# An antibody Fv against a bacterial HMA domain-containing protein

Target sequence: MNDTLKFKTNIKCSSCVAKVTPFLDAEEGIKQWQVDTTTADKILTVETNGMTESEIKEAVEKLGFKIESV

Starting heavy and light variable domains: VH: EVQLQQSGTVLARPGASVKMSCEASGYKFPYQIMHWVKQRPGQGLEWIGAIDNYFGIISYIQKFKGKAKLTAVTSTTSVYMELSSLTNEDSAVYYCTLPDYADETEYWGQGTLVTVSA VL: EIVLTQSPVTLSVTPGDSVSLSCRASRDIDLAVHWFQQTSHESPRLLIKYTDELDSGIPSRFSGSGSGTDFTLSINSVETEDFGMYFCQQDYKYPYTFGGGTKLEIK

Modelled complex:
Amino acid sequence: MNDTLKFKTNIKCSSCVAKVTPFLDAEEGIKQWQVDTTTADKILTVETNGMTESEIKEAVEKLGFKIESV
Amino acid sequence: EVQLQQSGTVLARPGASVKMSCEASGYKFPYQIMHWVKQRPGQGLEWIGAIDNYFGIISYIQKFKGKAKLTAVTSTTSVYMELSSLTNEDSAVYYCTLPDYADETEYWGQGTLVTVSA
Amino acid sequence: EIVLTQSPVTLSVTPGDSVSLSCRASRDIDLAVHWFQQTSHESPRLLIKYTDELDSGIPSRFSGSGSGTDFTLSINSVETEDFGMYFCQQDYKYPYTFGGGTKLEIK
């Protein structure tokens, strides 16, 4: 079952998205993801396949980006 | 506090190679992307490339492909840049830089001066 | 490669003057422009990130504006410590690039 999770982040621009891309793409528990950098909240949307909210936050935080649940 | 410590001044002859280092201290995230920048005397800044310490993904600007070689040591937070086939055009100060996405700032090393002369 | 063109190349002013420095990108780079100051033989320091966000500890007389292809660094009431070189940089995509710089010098 695929769950959709959303997070507020500080991933501000396309180059920041490019920096997180290899790490998020390497996660087998993430089916699909995108970041909406056009809004103030910089929402990361993740379609998960078994990965928890906590595990997704941990992966993003390892690069030093801020992330919180919505 | 985060500090980037770079290796010391290098005097080299044309045709030689030089390897310089950059080591981060006080940076608390396990993954880092270290960038390198060249500044010749009286000239502007040139971005050379970047390397991450997890996947080892390297990006170079075209001018420095084959000139610069970036490597990283994940056990020590050390990053190295090797410049090969040195010419007078390689005489410059070389900086390493480290973006901090949590504090939304950027750290710079003190620079490594490379002088290439006969 | 994204080209950043800074103007003017040199700007001569008296302390107390207000100035604006231009950085024009060869393509739309959203807000991904950063400004650096180099006032000595030391490393450049970050002034402004993402077009208009002051880095920690940077005096409020510095400000930034713009979007897309046209960006401006403004210094309200230049102080003697401000004379030196100013560079813009884009990190919209690899390879990153710098502008050629603007020298701010005393008249």

The site spans helical target residues within S14–F23 and E61–L63, together with loop residues including N10, K12, C13 and G64–K66. In the starting Fv, heavy CDR1 and CDR2 cover target P22, F23 and K62–G64, while heavy CDR3 reaches N10, K12, K19 and G64–K66. The light chain meets K12 and S14–C16.

Binder residues are labelled heavy or light and numbered sequentially along each chain; unlabelled residues belong to the target. All structures and binding effects described here are computed, not measured. Each variant is built on and compared with the template, the best design up to that point.

## Heavy CDR1 and the light-chain loops

With heavy F29Y and light Y94R together, the modelled interface deteriorates. In the template, heavy F29 lies against G64 and light Y94 has no stable partner. The variant cannot be placed reliably, so its contacts offer no explanation.

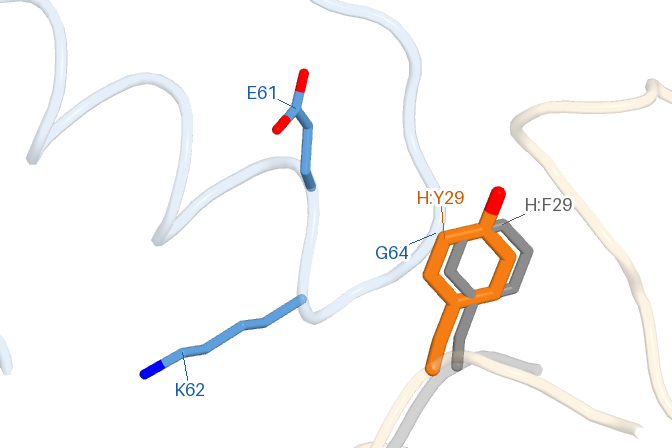
Heavy F29Y near target E61, K62 and G64, with the old side chain in gray, the new one in orange and target residues in blue. The close-ups each come from a single predicted structure, whose polar contacts are dashed; a bond that most other predictions lack is treated as absent in the text.

Heavy F29Y alone leaves the modelled interface essentially unchanged, and the template stays. Tyrosine rests on G64 as phenylalanine does. Glycine leaves its backbone exposed to a flat ring, and either aromatic appears to serve.

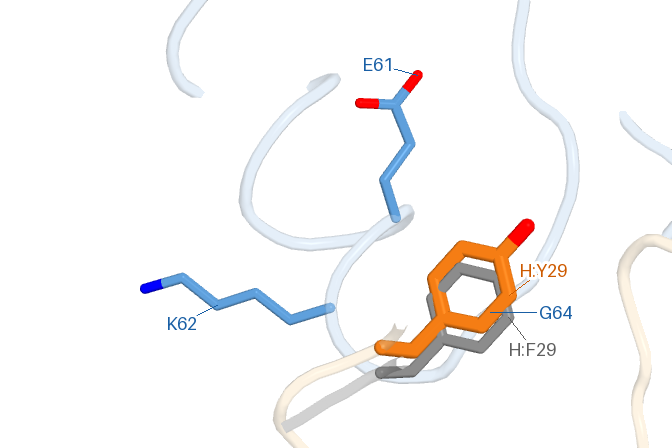
Heavy F29Y beside target E61, K62 and G64.

When light Y94R is made alone, the modelled interface deteriorates. The tyrosine has no lasting target contact to lose, yet the arginine variant lacks a dependable pose. This mutation could therefore account for the earlier pair's decline, although the mechanism is unclear.

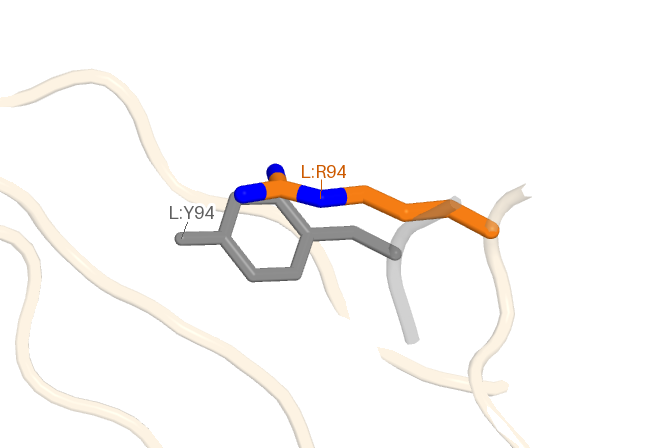
Light Y94R, with no target residue near enough to be drawn.

Combining heavy P30E, heavy Y54L and light D91S makes the modelled interface deteriorate sharply. The original residues touch K62, touch F23 and form a backbone hydrogen bond to S15, respectively. No reliable pose remains, and the loss cannot be assigned to any one mutation.

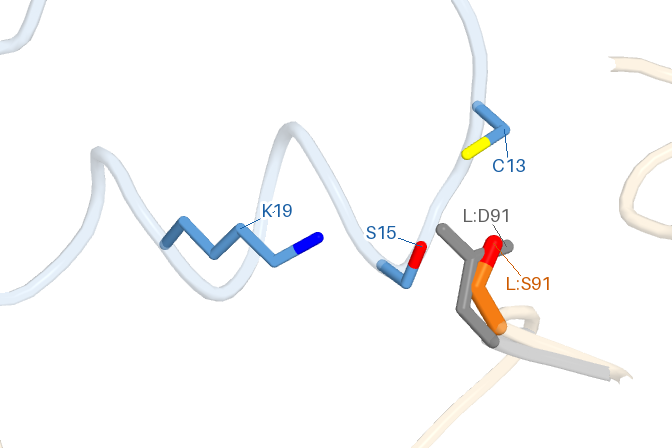
Light D91S, overlaid on the template's pose, with target C13, S15 and K19.

With light A32I, K93D and Y94R, the modelled interface improves, and this variant becomes the template. Light I32 grazes K12 and C13, where alanine had no steady contact. Light D93 brushes S14, whereas the lysine brushed S15, and light R94 comes just within reach of S14 and A18. Heavy Y27 and Y31 gain hydrogen bonds to K19, while heavy Y101 loses its own and heavy P30 and Y31 leave K62. Since light Y94R is unfavorable alone, its companions probably supply the benefit or change its setting.

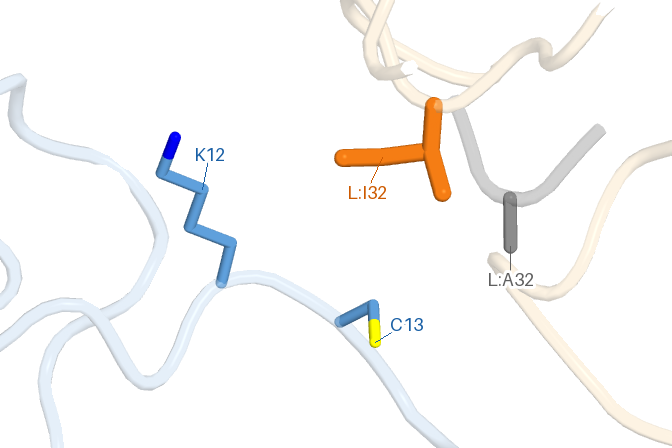
Light A32I beside target K12 and C13.

Heavy F29K causes a large deterioration of the modelled interface. The ring lying on G64 is removed, and the pose becomes uncertain. A flexible cation is plausibly a poor substitute on a surface flanked by K62 and K66.

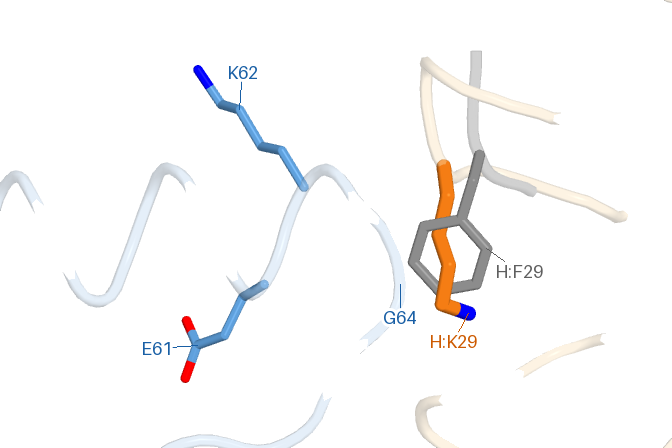
Heavy F29K near target E61, K62 and G64.

## The helical face and its neighboring loops

The modelled interface deteriorates with heavy F55L. Leucine still meets P22 and F23, so the partners are unchanged. A broad aromatic face probably fits these two rings better than a branched aliphatic group does.

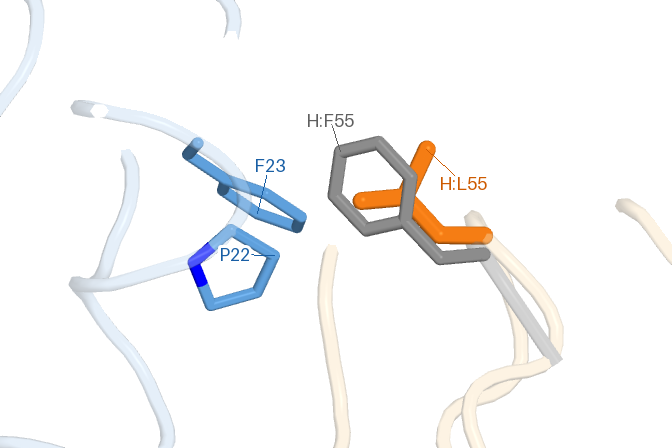
Heavy F55L against target P22 and F23.

Heavy F29Y, tested on the current template, improves the modelled interface and is carried forward. The ring again lies on G64. The new contacts arise elsewhere: light D30 forms a salt bridge with K42, and light I32 settles against K12. Because the same mutation was neutral before, its benefit seems to depend on the altered light chain, perhaps through a shift in how the Fv sits.

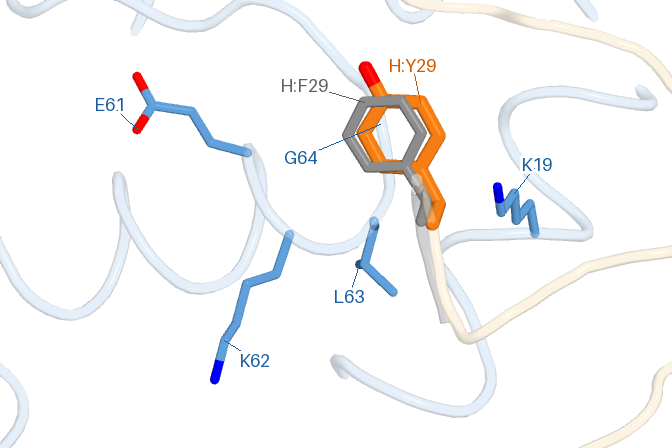
Heavy F29Y with target K19 and E61–G64.

Light Y96R also enters the template, as the modelled interface improves. The tyrosine, by now resting on S15 and hydrogen-bonded to its backbone, gives way to an arginine that hydrogen-bonds to the same serine. Heavy Y101 loses its S15 contacts, heavy E104 gains a hydrogen bond to N10 and a salt bridge with K66, and light I32 fits against C13. Arginine is a good donor for serine, but the gain may owe as much to this wider rearrangement.

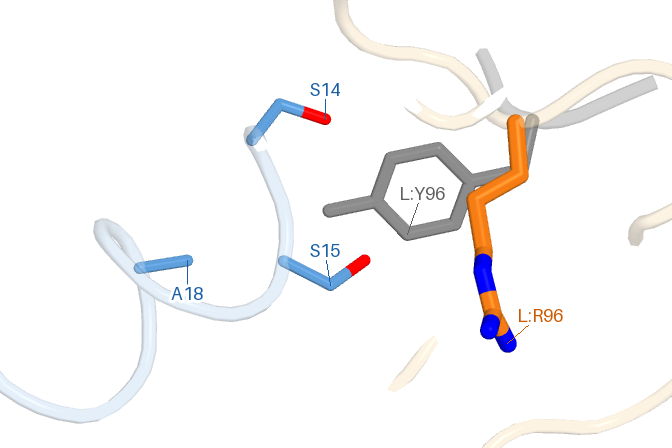
Light Y96R near target S14, S15 and A18.

On introducing heavy Y31W, the modelled interface deteriorates. Tryptophan keeps the main-chain hydrogen bond to K19 and the contact with L63, and it reaches F23. However, it gives up the tyrosine's packing against K19 and its hydrogen bond to that residue's backbone. The added ring surface apparently cannot replace a well-placed hydroxyl.

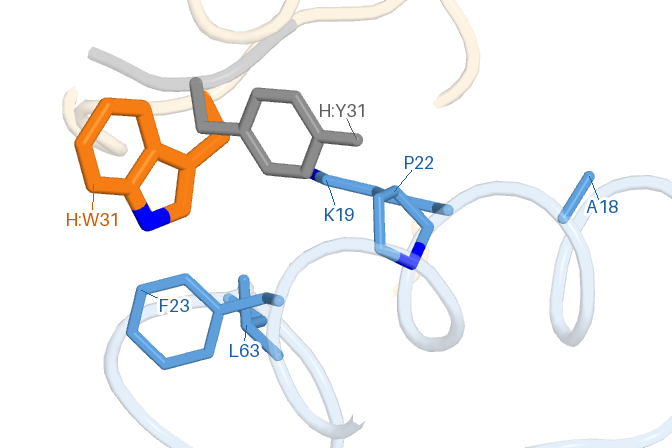
Heavy Y31W among target A18, K19, P22, F23 and L63.

## The C13–S15 segment and the CDR3 loops

Light D30F, I32D and R94I together produce a marked deterioration of the modelled interface. Light F30 touches T38 in place of the salt bridge to K42. Light D32 only skims K12 and C13, where isoleucine sat against C13, and light I94 retains just a faint S14 contact. Heavy Y101 regains a hydrogen bond to S15. The lost charge pair and nonpolar contact are both plausible causes, but they are not tested separately.

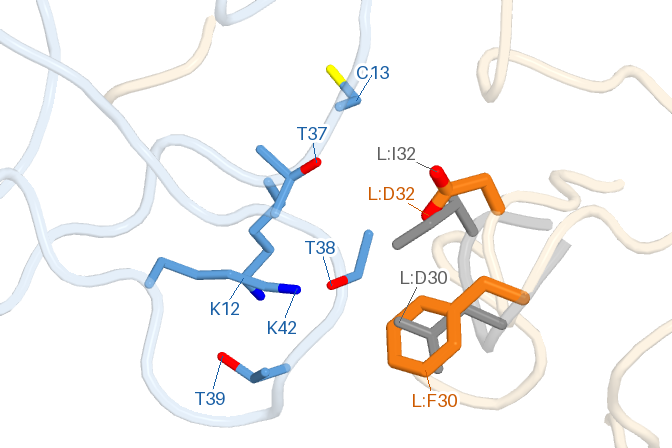
Light D30F and I32D near target K12, C13, T37–T39 and K42.

The modelled interface deteriorates severely with heavy A102L and light D91P, leaving no trustworthy pose. In the template, heavy A102 bonds backbone to backbone with G64, while light D91 touches C13 and makes a hydrogen-bond network with S14 and S15. Leucine may crowd the close backbone approach, and proline lacks both the carboxylate and the amide hydrogen. Either could be responsible.

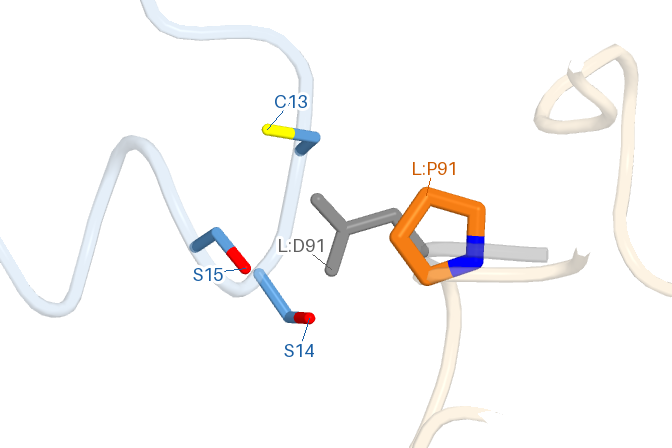
Light D91P, overlaid on the template's pose, with target C13, S14 and S15.

Light I32A and D93K restore the starting residues at these positions, and the modelled interface deteriorates substantially. Alanine loses the C13 contact, while lysine grazes S14 much as aspartate does. The lost packing is the visible change, though adding a cation beside light R94, facing a lysine-rich site, may also contribute.

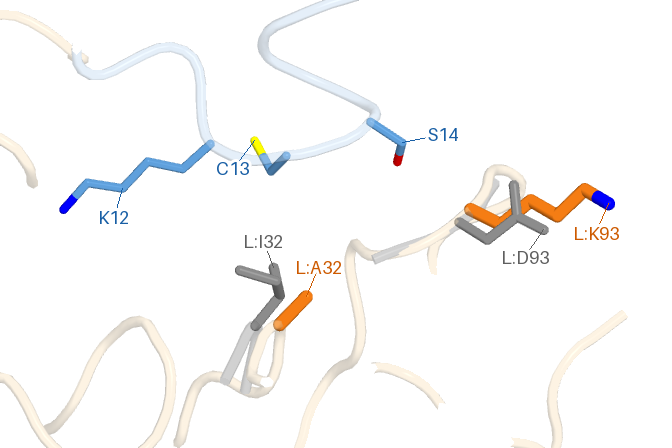
Light I32A and D93K near target K12, C13 and S14.

With light D91L alone, the modelled interface again deteriorates greatly, and no pose is well defined. Leucine is close to aspartate in shape, but its side chain cannot accept hydrogen bonds. S14 and S15 lie at the start of a helix, where hydroxyls and free backbone amides suit a carboxylate, which likely explains the sensitivity.

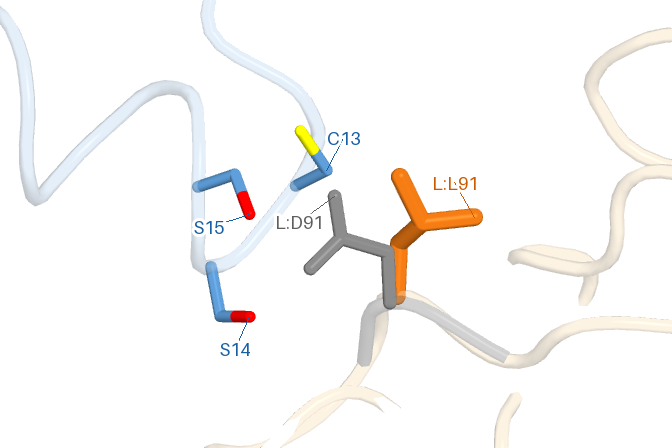
Light D91L, overlaid on the template's pose, with target C13, S14 and S15.

A steep deterioration of the modelled interface follows heavy Y101K. The tyrosine nestles among C16, K19 and F65, with its backbone hydrogen-bonded to N10. The lysine variant cannot be positioned with confidence, presumably because it removes a space-filling ring and brings positive charge near K19.

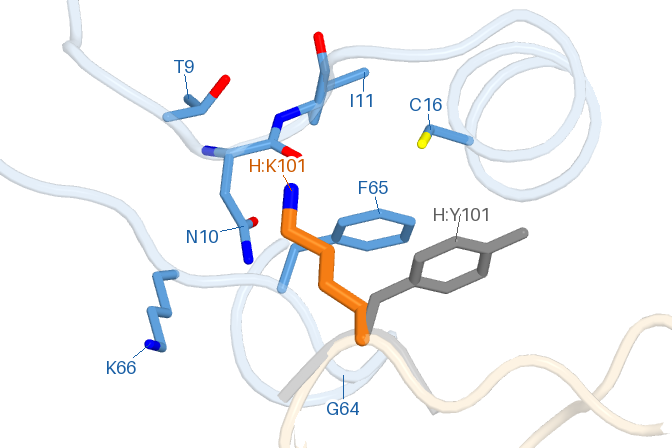
Heavy Y101K, overlaid on the template's pose, with target residues including N10, C16, F65 and K66.

## The surface around K19 and F23

Heavy Q32F with heavy Y54E improves the modelled interface, and both join the template. Heavy F32 lightly touches K19, where glutamine had no steady contact. Heavy Y54 has by now left the target, and glutamate makes no stable contact either. These contacts explain little. Support for the loop or attraction to the target's lysines is possible, but neither mutation is isolated.

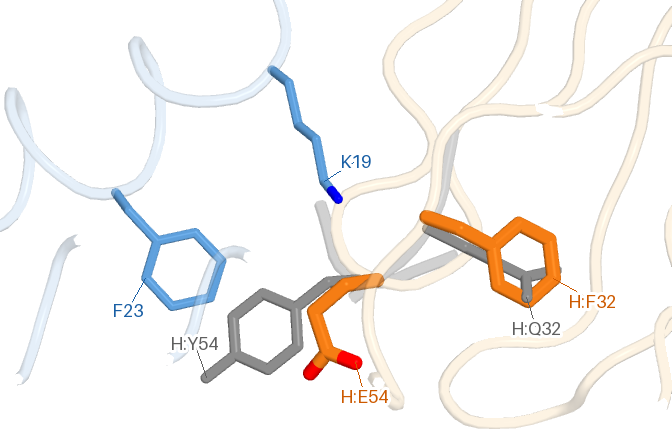
Heavy Q32F and Y54E with target K19 and F23.

When heavy Y31W is made in this background, the modelled interface deteriorates strongly. Tryptophan again loses the packing against K19 and the hydrogen bond to its backbone. This time tyrosine already touches F23, so the larger ring gains no new partner. The hydrogen bond from light R96 to S15 also disappears.

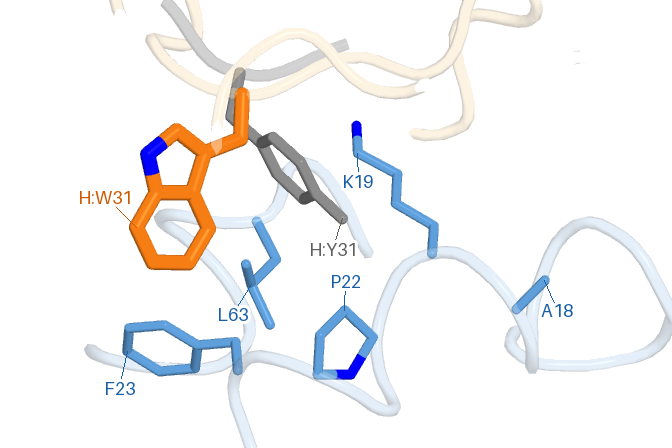
Heavy Y31W with target A18, K19, P22, F23 and L63.

Heavy F55P leads to a pronounced deterioration of the modelled interface, although proline still touches P22 and F23. Heavy Y27 loses its hydrogen bond to K19, heavy Y31 its bond to the K19 backbone, and heavy Y29 its contact with K62. A salt bridge gained between heavy E104 and K12 does not compensate. As with leucine, the missing aromatic face probably matters, and proline may additionally distort the loop.

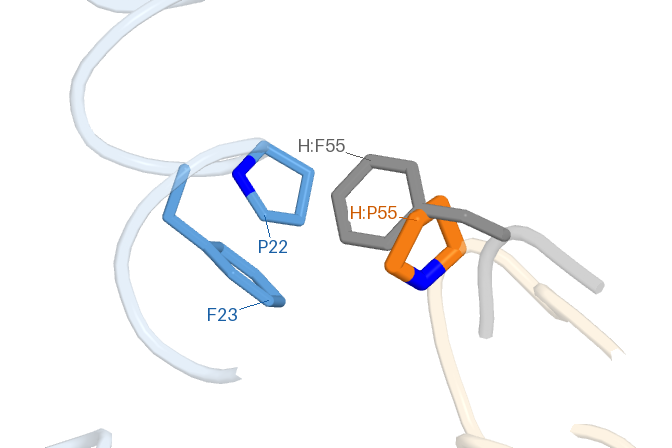
Heavy F55P against target P22 and F23.

## The resulting interface

The best design carries heavy F29Y, Q32F and Y54E with light A32I, K93D, Y94R and Y96R. Its modelled interface is confidently placed and greatly improved over the start.

Its sequences are: VH: EVQLQQSGTVLARPGASVKMSCEASGYKYPYFIMHWVKQRPGQGLEWIGAIDNEFGIISYIQKFKGKAKLTAVTSTTSVYMELSSLTNEDSAVYYCTLPDYADETEYWGQGTLVTVSA VL: EIVLTQSPVTLSVTPGDSVSLSCRASRDIDLIVHWFQQTSHESPRLLIKYTDELDSGIPSRFSGSGSGTDFTLSINSVETEDFGMYFCQQDYDRPRTFGGGTKLEIK

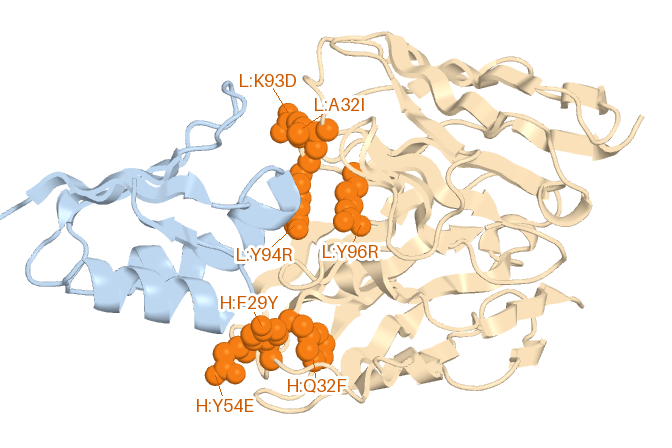
The whole complex, with the target in pale blue, the binder in pale orange and side chains that differ from the start as orange spheres.

The predictions favor aromatic residues on the heavy-chain side: tyrosine at heavy 29 over K62 and G64, tyrosine at heavy 31 against K19, F23 and L63, phenylalanine at heavy 55 on P22 and F23, and tyrosine at heavy 101 among C13, C16, K19 and F65. At C13–S15, they favor aspartate at light 91 and arginine at light 96 for hydrogen bonding. Nonpolar light I32 and the small heavy A102 also appear suitable, though they were changed only in combinations. Acidic light D30, light E53 and heavy E104 pair with K42, K12 and K66, respectively.

The changes to avoid, by these predictions, are lysine at heavy 29 or 101, tryptophan at heavy 31, leucine or proline at heavy 55, and loss of the carboxylate at light 91. Arginine at light 94 is supported only alongside light I32 and D93, so these residues are best kept together.